Swaps in a minibinder against a YokE-like PH domain

The target is a YokE-like PH domain-containing protein from Bacillota.

Target sequence: MTYEELRRLAKQTNWEKSRLLFILLKKVMELLREDDFKNSYVRHLFNDENNELELYILSTKNKLFAARYLYNAKTSQITVYDLTAVEKTELTESAEGDKVLTVTFTDGAVIRLNSRENYDNEHKNFLIDFTRDLIDLA

Starting binder sequence: MSEEEIEEAVSNVLAYAYLTRRIEIAVARIKVLGKAIKAVAESGEGSEEREAALERLIRQYEESVKGLKSFEKSLREVEESMRRLAA

In silico complex, binder last:
Amino acid sequence: MTYEELRRLAKQTNWEKSRLLFILLKKVMELLREDDFKNSYVRHLFNDENNELELYILSTKNKLFAARYLYNAKTSQITVYDLTAVEKTELTESAEGDKVLTVTFTDGAVIRLNSRENYDNEHKNFLIDFTRDLIDLA
Amino acid sequence: MSEEEIEEAVSNVLAYAYLTRRIEIAVARIKVLGKAIKAVAESGEGSEEREAALERLIRQYEESVKGLKSFEKSLREVEESMRRLAA
């Protein structure tokens, strides 16, 4: 998602997931200039069984912001990864046709995003678009 | 209407359009998966491959239903925002 798409999605006053996305976006944008925002991916958006909402944002300054909201703890966390430290990027397909992005960093950190986690088949397209921009930045 | 109310109104309309499209796609996908499950279940050859295919299709069906329920819940919440703004 572009910054404008994500910002508009995060503006709903009564939609709980929108409010949580706003909290995460606001915290990331304290650390990231709007002009440096390249792309985003939301994890678990339509998975009501999950305890977390996660927002991934790519920066043109070669950073990956991973913002998590923990429903039960009512806390949020931002982790910043250096895309220049990516050792390997893998985009694989499950037997069901879901897309899985795996990013391995030189320090051994691993990020794994599976499009199935959103319970929305269209999320594989968002993940492919996100992966394309990640590869260009890595 | 204030600038903030205009922005919220635009956001409500866009979210409504987004969620209604997700619902349409999910309903269509559920119908296709239901037909595929029936066709595979009624095929004449019971095998480990057939059972694995059924399990994958049923999982996809169930996940699509969970997504549809989440879209519908989200749409009701957006509709509430629209009602509050119209008052």

Every structure and binding outcome here is predicted, and none is measured.

Trial 1 swaps leucine 14 to phenylalanine and alanine 15 to lysine in the binder's first helix. The model says this likely diminishes binding greatly. Leu14 rests against the target's Arg8, and Ala15 against its Gln12 and Trp15, but the variant has no reliable docking position. The larger side chains may crowd this patch, though neither is tested alone. The starting design remains the current lead.

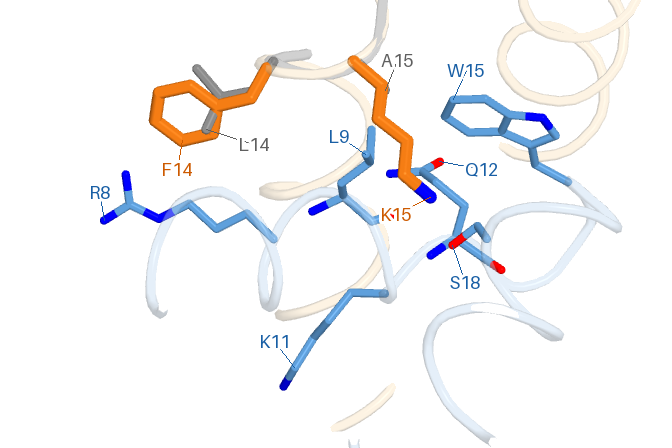
Leucine 14 to phenylalanine and alanine 15 to lysine, overlaid on the earlier pose near target Arg8, Gln12 and Trp15, with old side chains gray, new ones orange and target residues blue. Here and below, any dashes link polar atoms that lie close in one sampled model; the description keeps to bonds found in a majority of the models.

Trial 2 modifies the first helix through glutamate 7 to methionine and arginine 22 to lysine, and predicted affinity rises. Met7 gives up a salt bridge to target Lys11. Where Arg22 only leans on target Glu122, Lys22 forms salt bridges with both Asp120 and Glu122. That pairing plausibly helps, but nearby hydrogen bonds also rearrange and binder Tyr18 gains target Trp15, so the credit is uncertain. Both swaps enter the current lead.

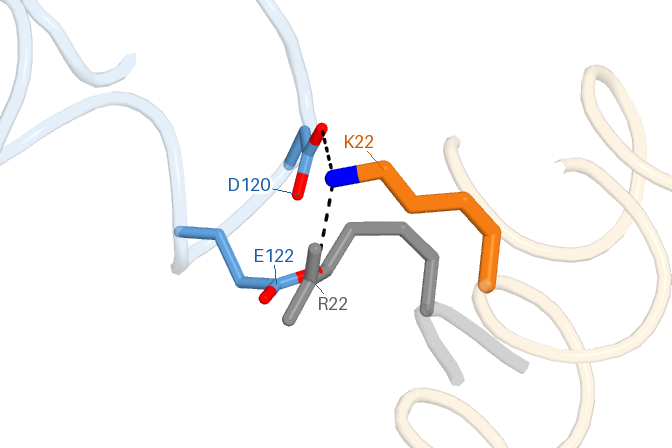
Arginine 22 to lysine, with target Asp120 and Glu122.

In trial 3, the predicted effect of lysine 22 to tyrosine and lysine 66 to aspartate is strongly negative. No dependable pose emerges. Tyr22 cannot keep the salt bridges to target Asp120 and Glu122, and Asp66, in the second helix, puts a negative charge where lysine pairs with target Glu49. Either could be costly, and both are dropped.

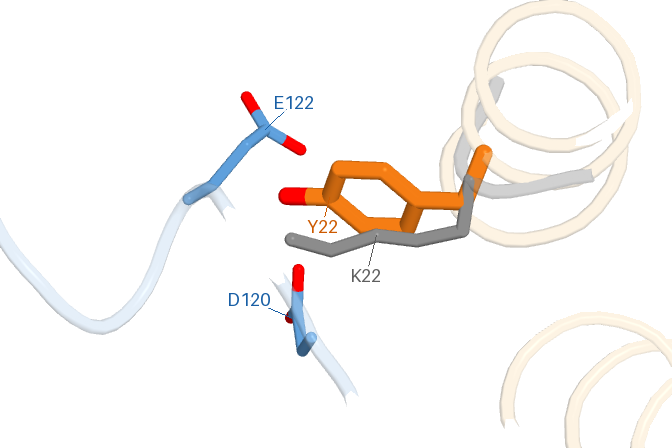
Lysine 22 to tyrosine, overlaid on the earlier pose beside target Asp120 and Glu122.

Carrying glutamate 77 to arginine, the binder in trial 4 is predicted to be weaker than the current lead. Glu77, in the second helix, lies against target Trp15 and hydrogen bonds to the backbone of Glu16, whereas Arg77 only grazes Asn14. Binder Tyr18, Leu19 and Val78 also lose Trp15. The glutamate's fit apparently matters more than its nearness to the like-charged Glu16, and it stays.

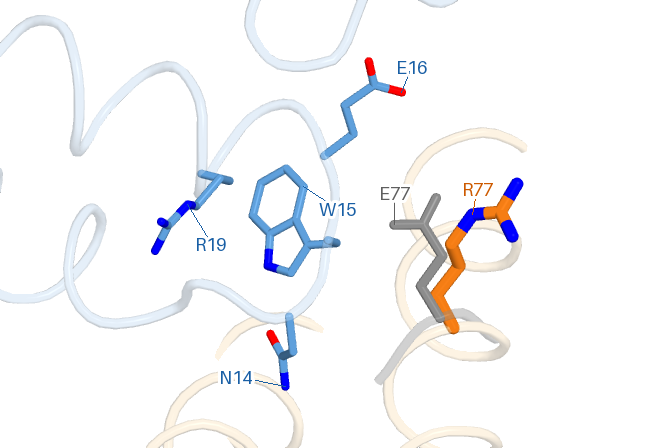
Glutamate 77 to arginine, with target Asn14, Trp15 and Glu16.

The trial 5 binder, bearing leucine 19 to tyrosine and glutamate 77 to glutamine, underperforms the current lead by a wide predicted margin. The model cannot place it with confidence. Leu19 sits against target Trp15 and Phe46, where tyrosine may be too bulky, and glutamine may be a poorer partner for the target's Glu16 backbone. Neither swap is kept.

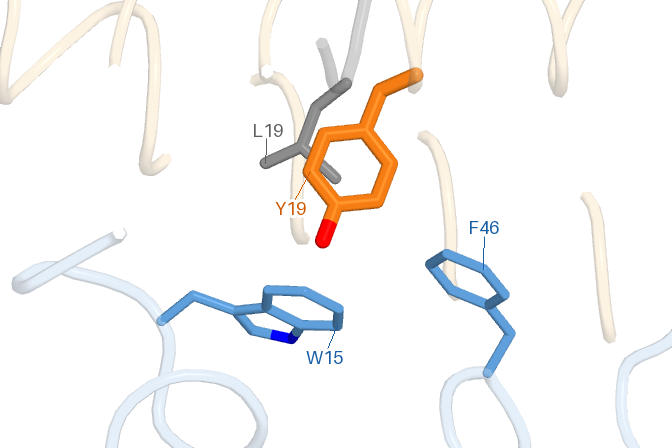
Leucine 19 to tyrosine, with target Trp15 and Phe46.

Trial 6 swaps leucine 14 to glutamate and phenylalanine 71 to tryptophan, which the model says likely diminishes binding. Position 14 still just brushes target Gln12, and position 71, in the second helix, still meets Phe46 and Asp120. However, binder Leu19 and Ser70 lose contacts with Phe46, and Lys22 no longer packs against Asp120. The larger ring may displace its neighbours, though it is not tested alone. The lead is unchanged.

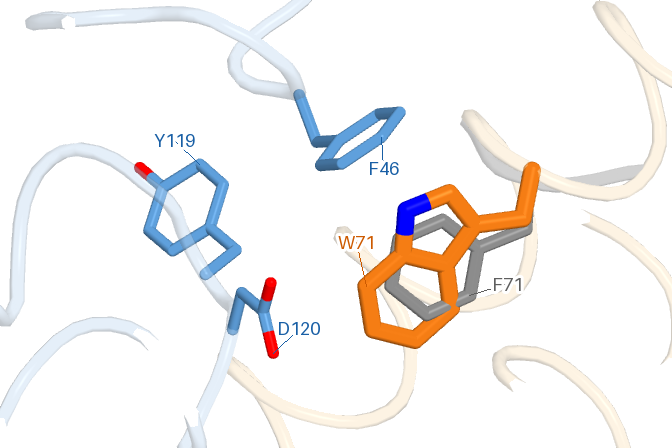
Phenylalanine 71 to tryptophan, with target Phe46 and Asp120.

Trial 7 alters the second helix through serine 70 to methionine, and computed affinity falls. Serine hydrogen bonds to target Asp48 and the backbone of Phe46. Methionine touches both residues but has no hydroxyl to bond with them. This loop seems to prefer a small polar partner, so Ser70 stays.

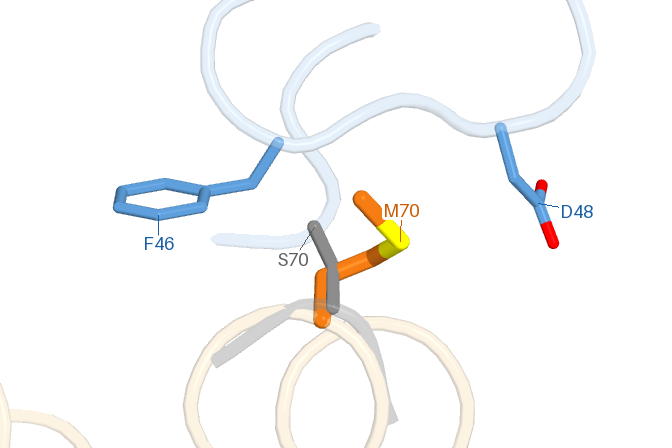
Serine 70 to methionine, with target Phe46 and Asp48.

In trial 8, the modelled effect of tyrosine 18 to leucine and lysine 73 to leucine is strongly negative. Tyr18, in the first helix, spans target Leu9, Trp15 and Phe46, while Leu18 scarcely reaches Leu9. Position 73 has only a glancing contact with target Asp48 either way. Loss of the aromatic ring is the likelier cause, and both swaps are discarded.

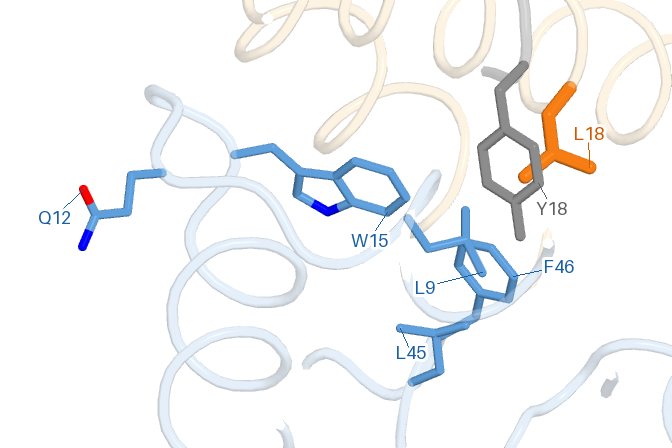
Tyrosine 18 to leucine, with target Leu9, Trp15 and Phe46.

Carrying glutamate 63 to aspartate in its second helix, the binder in trial 9 is predicted to be stronger than the current lead. Aspartate keeps the salt bridge to target Arg116 and the packing with Tyr119, despite lying near the like-charged Asp98. Binder Arg59 and Gln60 gain contacts with target Glu96, and Tyr18 with Gln12. The shorter side chain may let the helices settle closer. Asp63 joins the current lead.

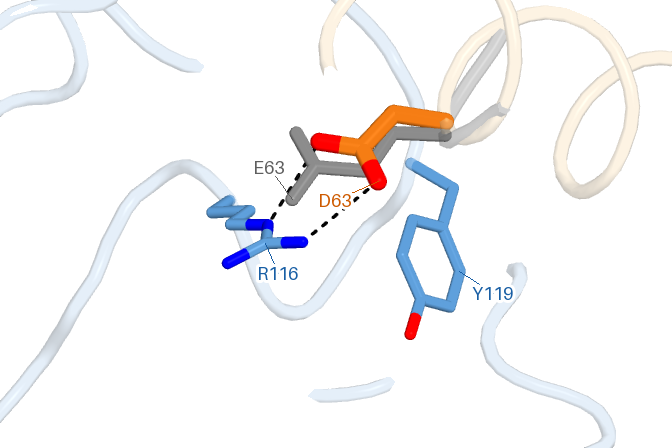
Glutamate 63 to aspartate, with target Arg116 and Tyr119.

The trial 10 binder, bearing serine 11 to arginine and serine 81 to isoleucine, performs much like the current lead in the prediction. Arg11 trades hydrogen bonds to the backbone of target Lys11 and Thr13 for packing against Gln12, and Ile81 makes fuller contact with Asn14. Gains and losses may cancel, and neither swap is adopted.

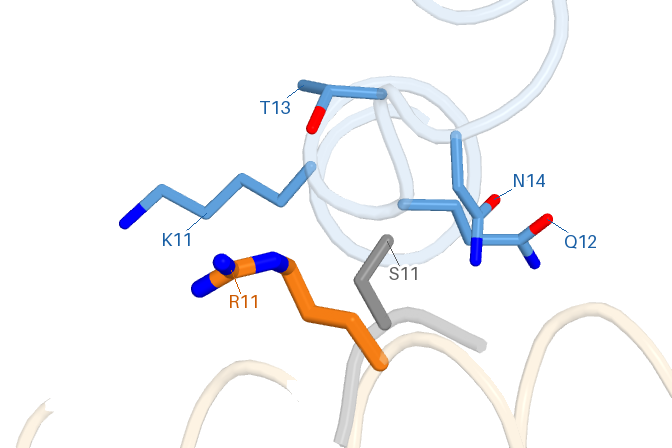
Serine 11 to arginine, with target Lys11, Gln12, Thr13 and Asn14.

Trial 11 swaps isoleucine 25 to arginine and arginine 59 to lysine, which the model says likely has little effect on binding. Arg25, in the first helix, adds a salt bridge to target Glu122 with no evident benefit. Lys59, in the second, reproduces arginine's bridge to target Glu96 and its packing against Arg116, suggesting that either positive residue serves. The lead stands.

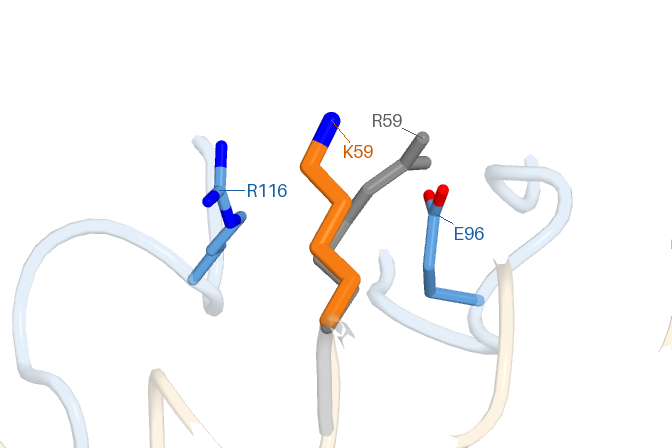
Arginine 59 to lysine, with target Glu96 and Arg116.

Trial 12 changes the second helix through arginine 59 to glutamate and valine 78 to leucine, and predicted affinity falls. Glu59 gains a salt bridge to target Arg116 but now faces Glu96 with a like charge. Leu78 only skims target Asn14 and Trp15, against which valine packs, and binder Tyr18 loses Gln12 and Trp15. Either swap could be responsible, and both are dropped.

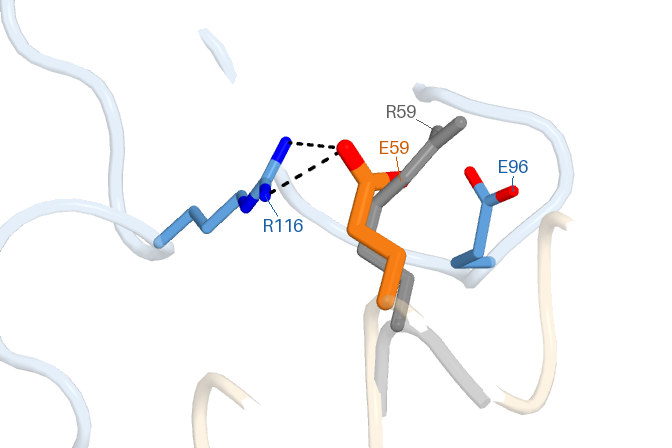
Arginine 59 to glutamate, with target Glu96 and Arg116.

In trial 13, the predicted effect of glycine 67 to isoleucine and lysine 73 to asparagine is strongly negative. The variant finds no convincing pose. The original residues, both in the second helix, only brush target Tyr119 and Asp48 respectively, so lost contacts explain little. Isoleucine may not fit where glycine leaves room, but that is untested on its own. Neither swap is kept.

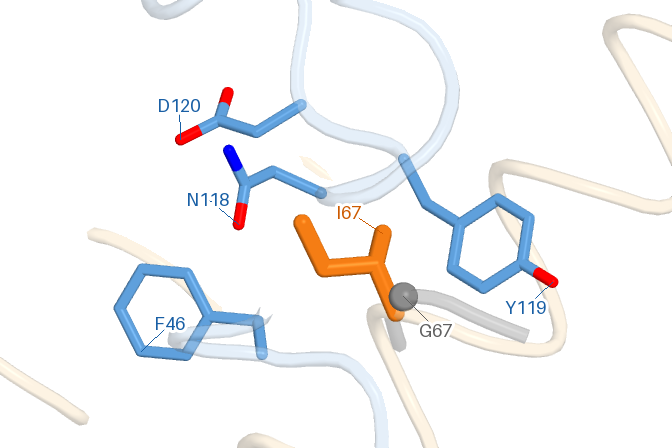
Glycine 67 to isoleucine, with target Phe46, Tyr119 and Asp120.

Carrying isoleucine 25 to glutamate, the binder in trial 14 is predicted to be about as strong as the current lead. Isoleucine's faint contact with target Glu122 disappears and nothing lasting replaces it. Together with trial 11, this suggests a peripheral position that tolerates either charge. Ile25 stays.

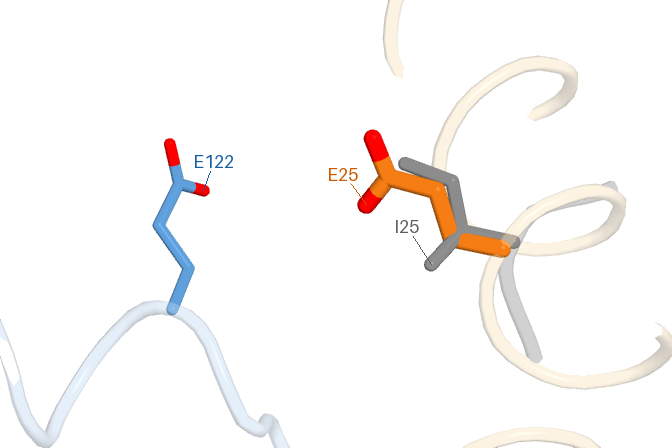
Isoleucine 25 to glutamate, with target Glu122.

The trial 15 binder, bearing lysine 22 to tyrosine and serine 74 to methionine, falls far below the current lead in predicted binding. Its placement is unreliable, so the effect of Met74 on serine's contact with target Trp15 cannot be read. Tyr22 again removes the charge facing target Asp120 and Glu122. Its part in trial 3 makes it the main suspect, though it never appears alone. Both swaps are discarded.

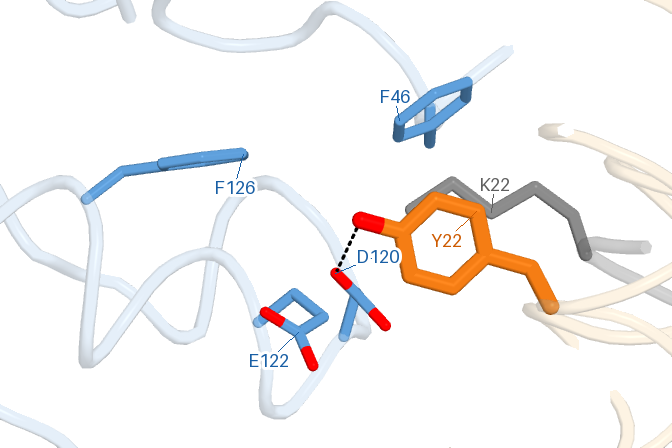
Lysine 22 to tyrosine, with target Phe46, Asp120 and Glu122.

Trial 16 swaps arginine 59 to tyrosine, which the model says likely diminishes binding. Tyrosine still packs against target Glu96 and Arg116 and adds hydrogen bonds to Asp98 and Arg116, but the salt bridge to Glu96 is gone. With the lysine and glutamate variants, this points to a preference for positive charge here. Arg59 stays.

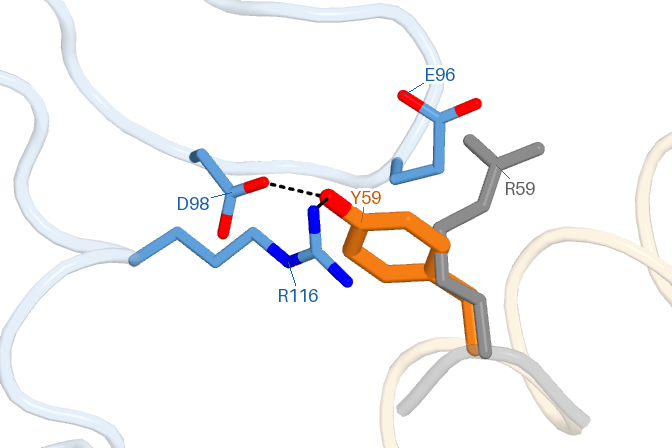
Arginine 59 to tyrosine, with target Glu96, Asp98 and Arg116.

Trial 17 modifies the binder through leucine 14 to glutamine, and computed affinity holds about steady. Leucine lightly touches target Arg8 and Gln12, and glutamine only Gln12. The position evidently need not be hydrophobic, which tilts suspicion toward the partner swaps in trials 1 and 6. The lead keeps Leu14.

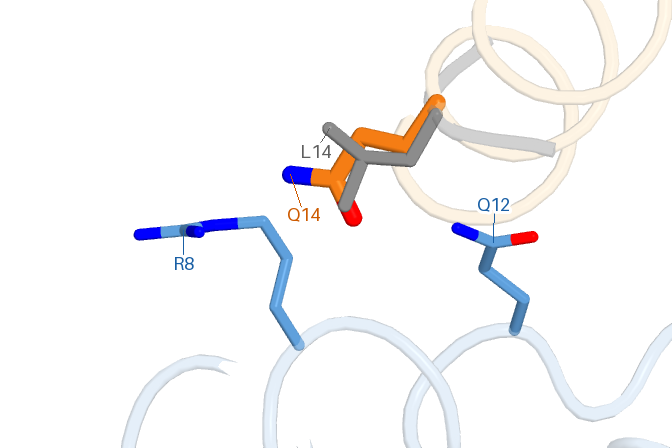
Leucine 14 to glutamine, with target Arg8 and Gln12.

In trial 18, the predicted effect of leucine 19 to valine and arginine 59 to tyrosine is strongly negative. Tyr59 makes the same contacts as in trial 16, where the drop is smaller, so the extra cost probably comes from Val19. It loses leucine's hold on target Trp15 and Phe46, presumably being too short, and binder Tyr18 also loses Trp15. Neither swap is kept.

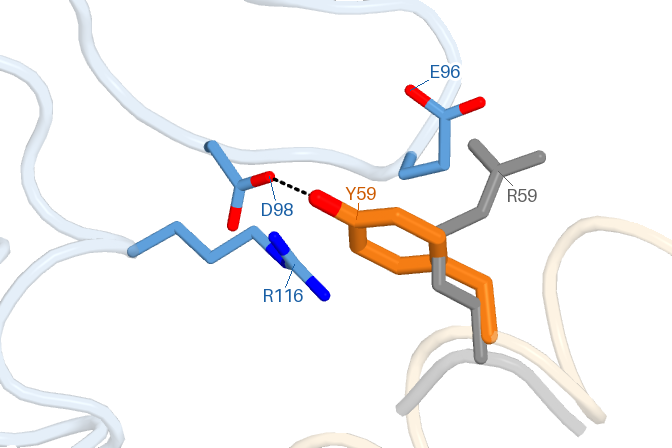
Arginine 59 to tyrosine, with target Glu96, Asp98 and Arg116.

Carrying phenylalanine 71 to lysine and serine 74 to phenylalanine, the binder in trial 19 is predicted to be stronger than the current lead. Lys71 still packs against target Phe46 and Asp120 and adds a salt bridge to Asp120. Phe74 extends serine's contact with target Trp15 to Lys17 and Phe46, and binder Lys73 gains a salt bridge to Asp48. Charge and ring both seem well placed, but their contributions cannot be separated. Both swaps are carried forward.

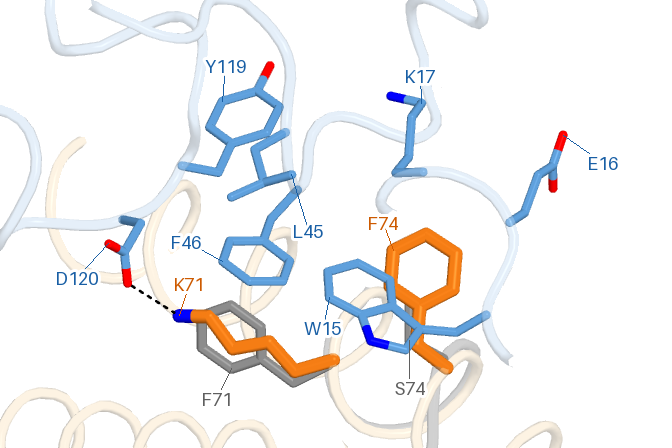
Phenylalanine 71 to lysine and serine 74 to phenylalanine, with target Trp15, Lys17, Phe46 and Asp120.

This design is the best overall, with a confidently modelled interface and far better predicted binding than the start. It carries Met7, Lys22, Asp63, Lys71 and Phe74.

Final binder sequence: MSEEEIMEAVSNVLAYAYLTRKIEIAVARIKVLGKAIKAVAESGEGSEEREAALERLIRQYEDSVKGLKSKEKFLREVEESMRRLAA

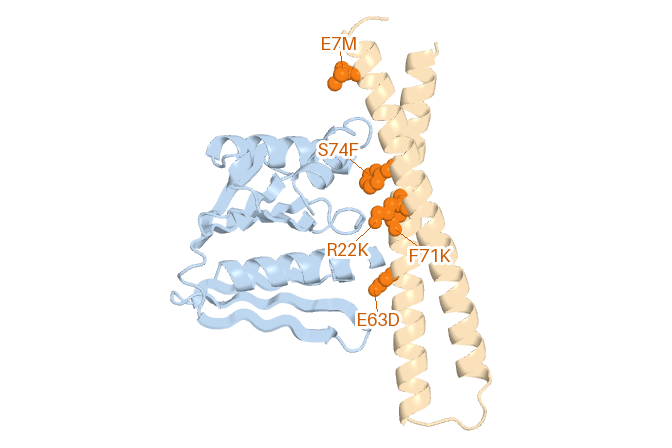
The final complex, with the target pale blue, the binder pale orange and side chains that differ from the start as orange spheres.

The predictions favor a binder that covers target Trp15 and Phe46 with well-fitted hydrophobic side chains: aromatic rings at binder positions 18 and 74, leucine at 19 and valine at 78. Around that patch they favor positive residues at 22 and 71 for target Asp120 and Glu122, at 59 for Glu96, and probably at 66 and 73 for Glu49 and Asp48. They also favor a short acid at 63 for target Arg116, serine at 70 for the Phe46 to Asp48 loop, and glutamate at 77 for the Glu16 backbone. Binder positions 14 and 25 appear more forgiving.

The predictions disfavor methionine at 70, arginine at 77, tyrosine at 59 and valine at 19. On the less certain evidence of paired swaps, they also argue against added bulk at 15, 19, 67 or 71, losing the ring at 18, and removing or reversing the positive charge at 22 or 66.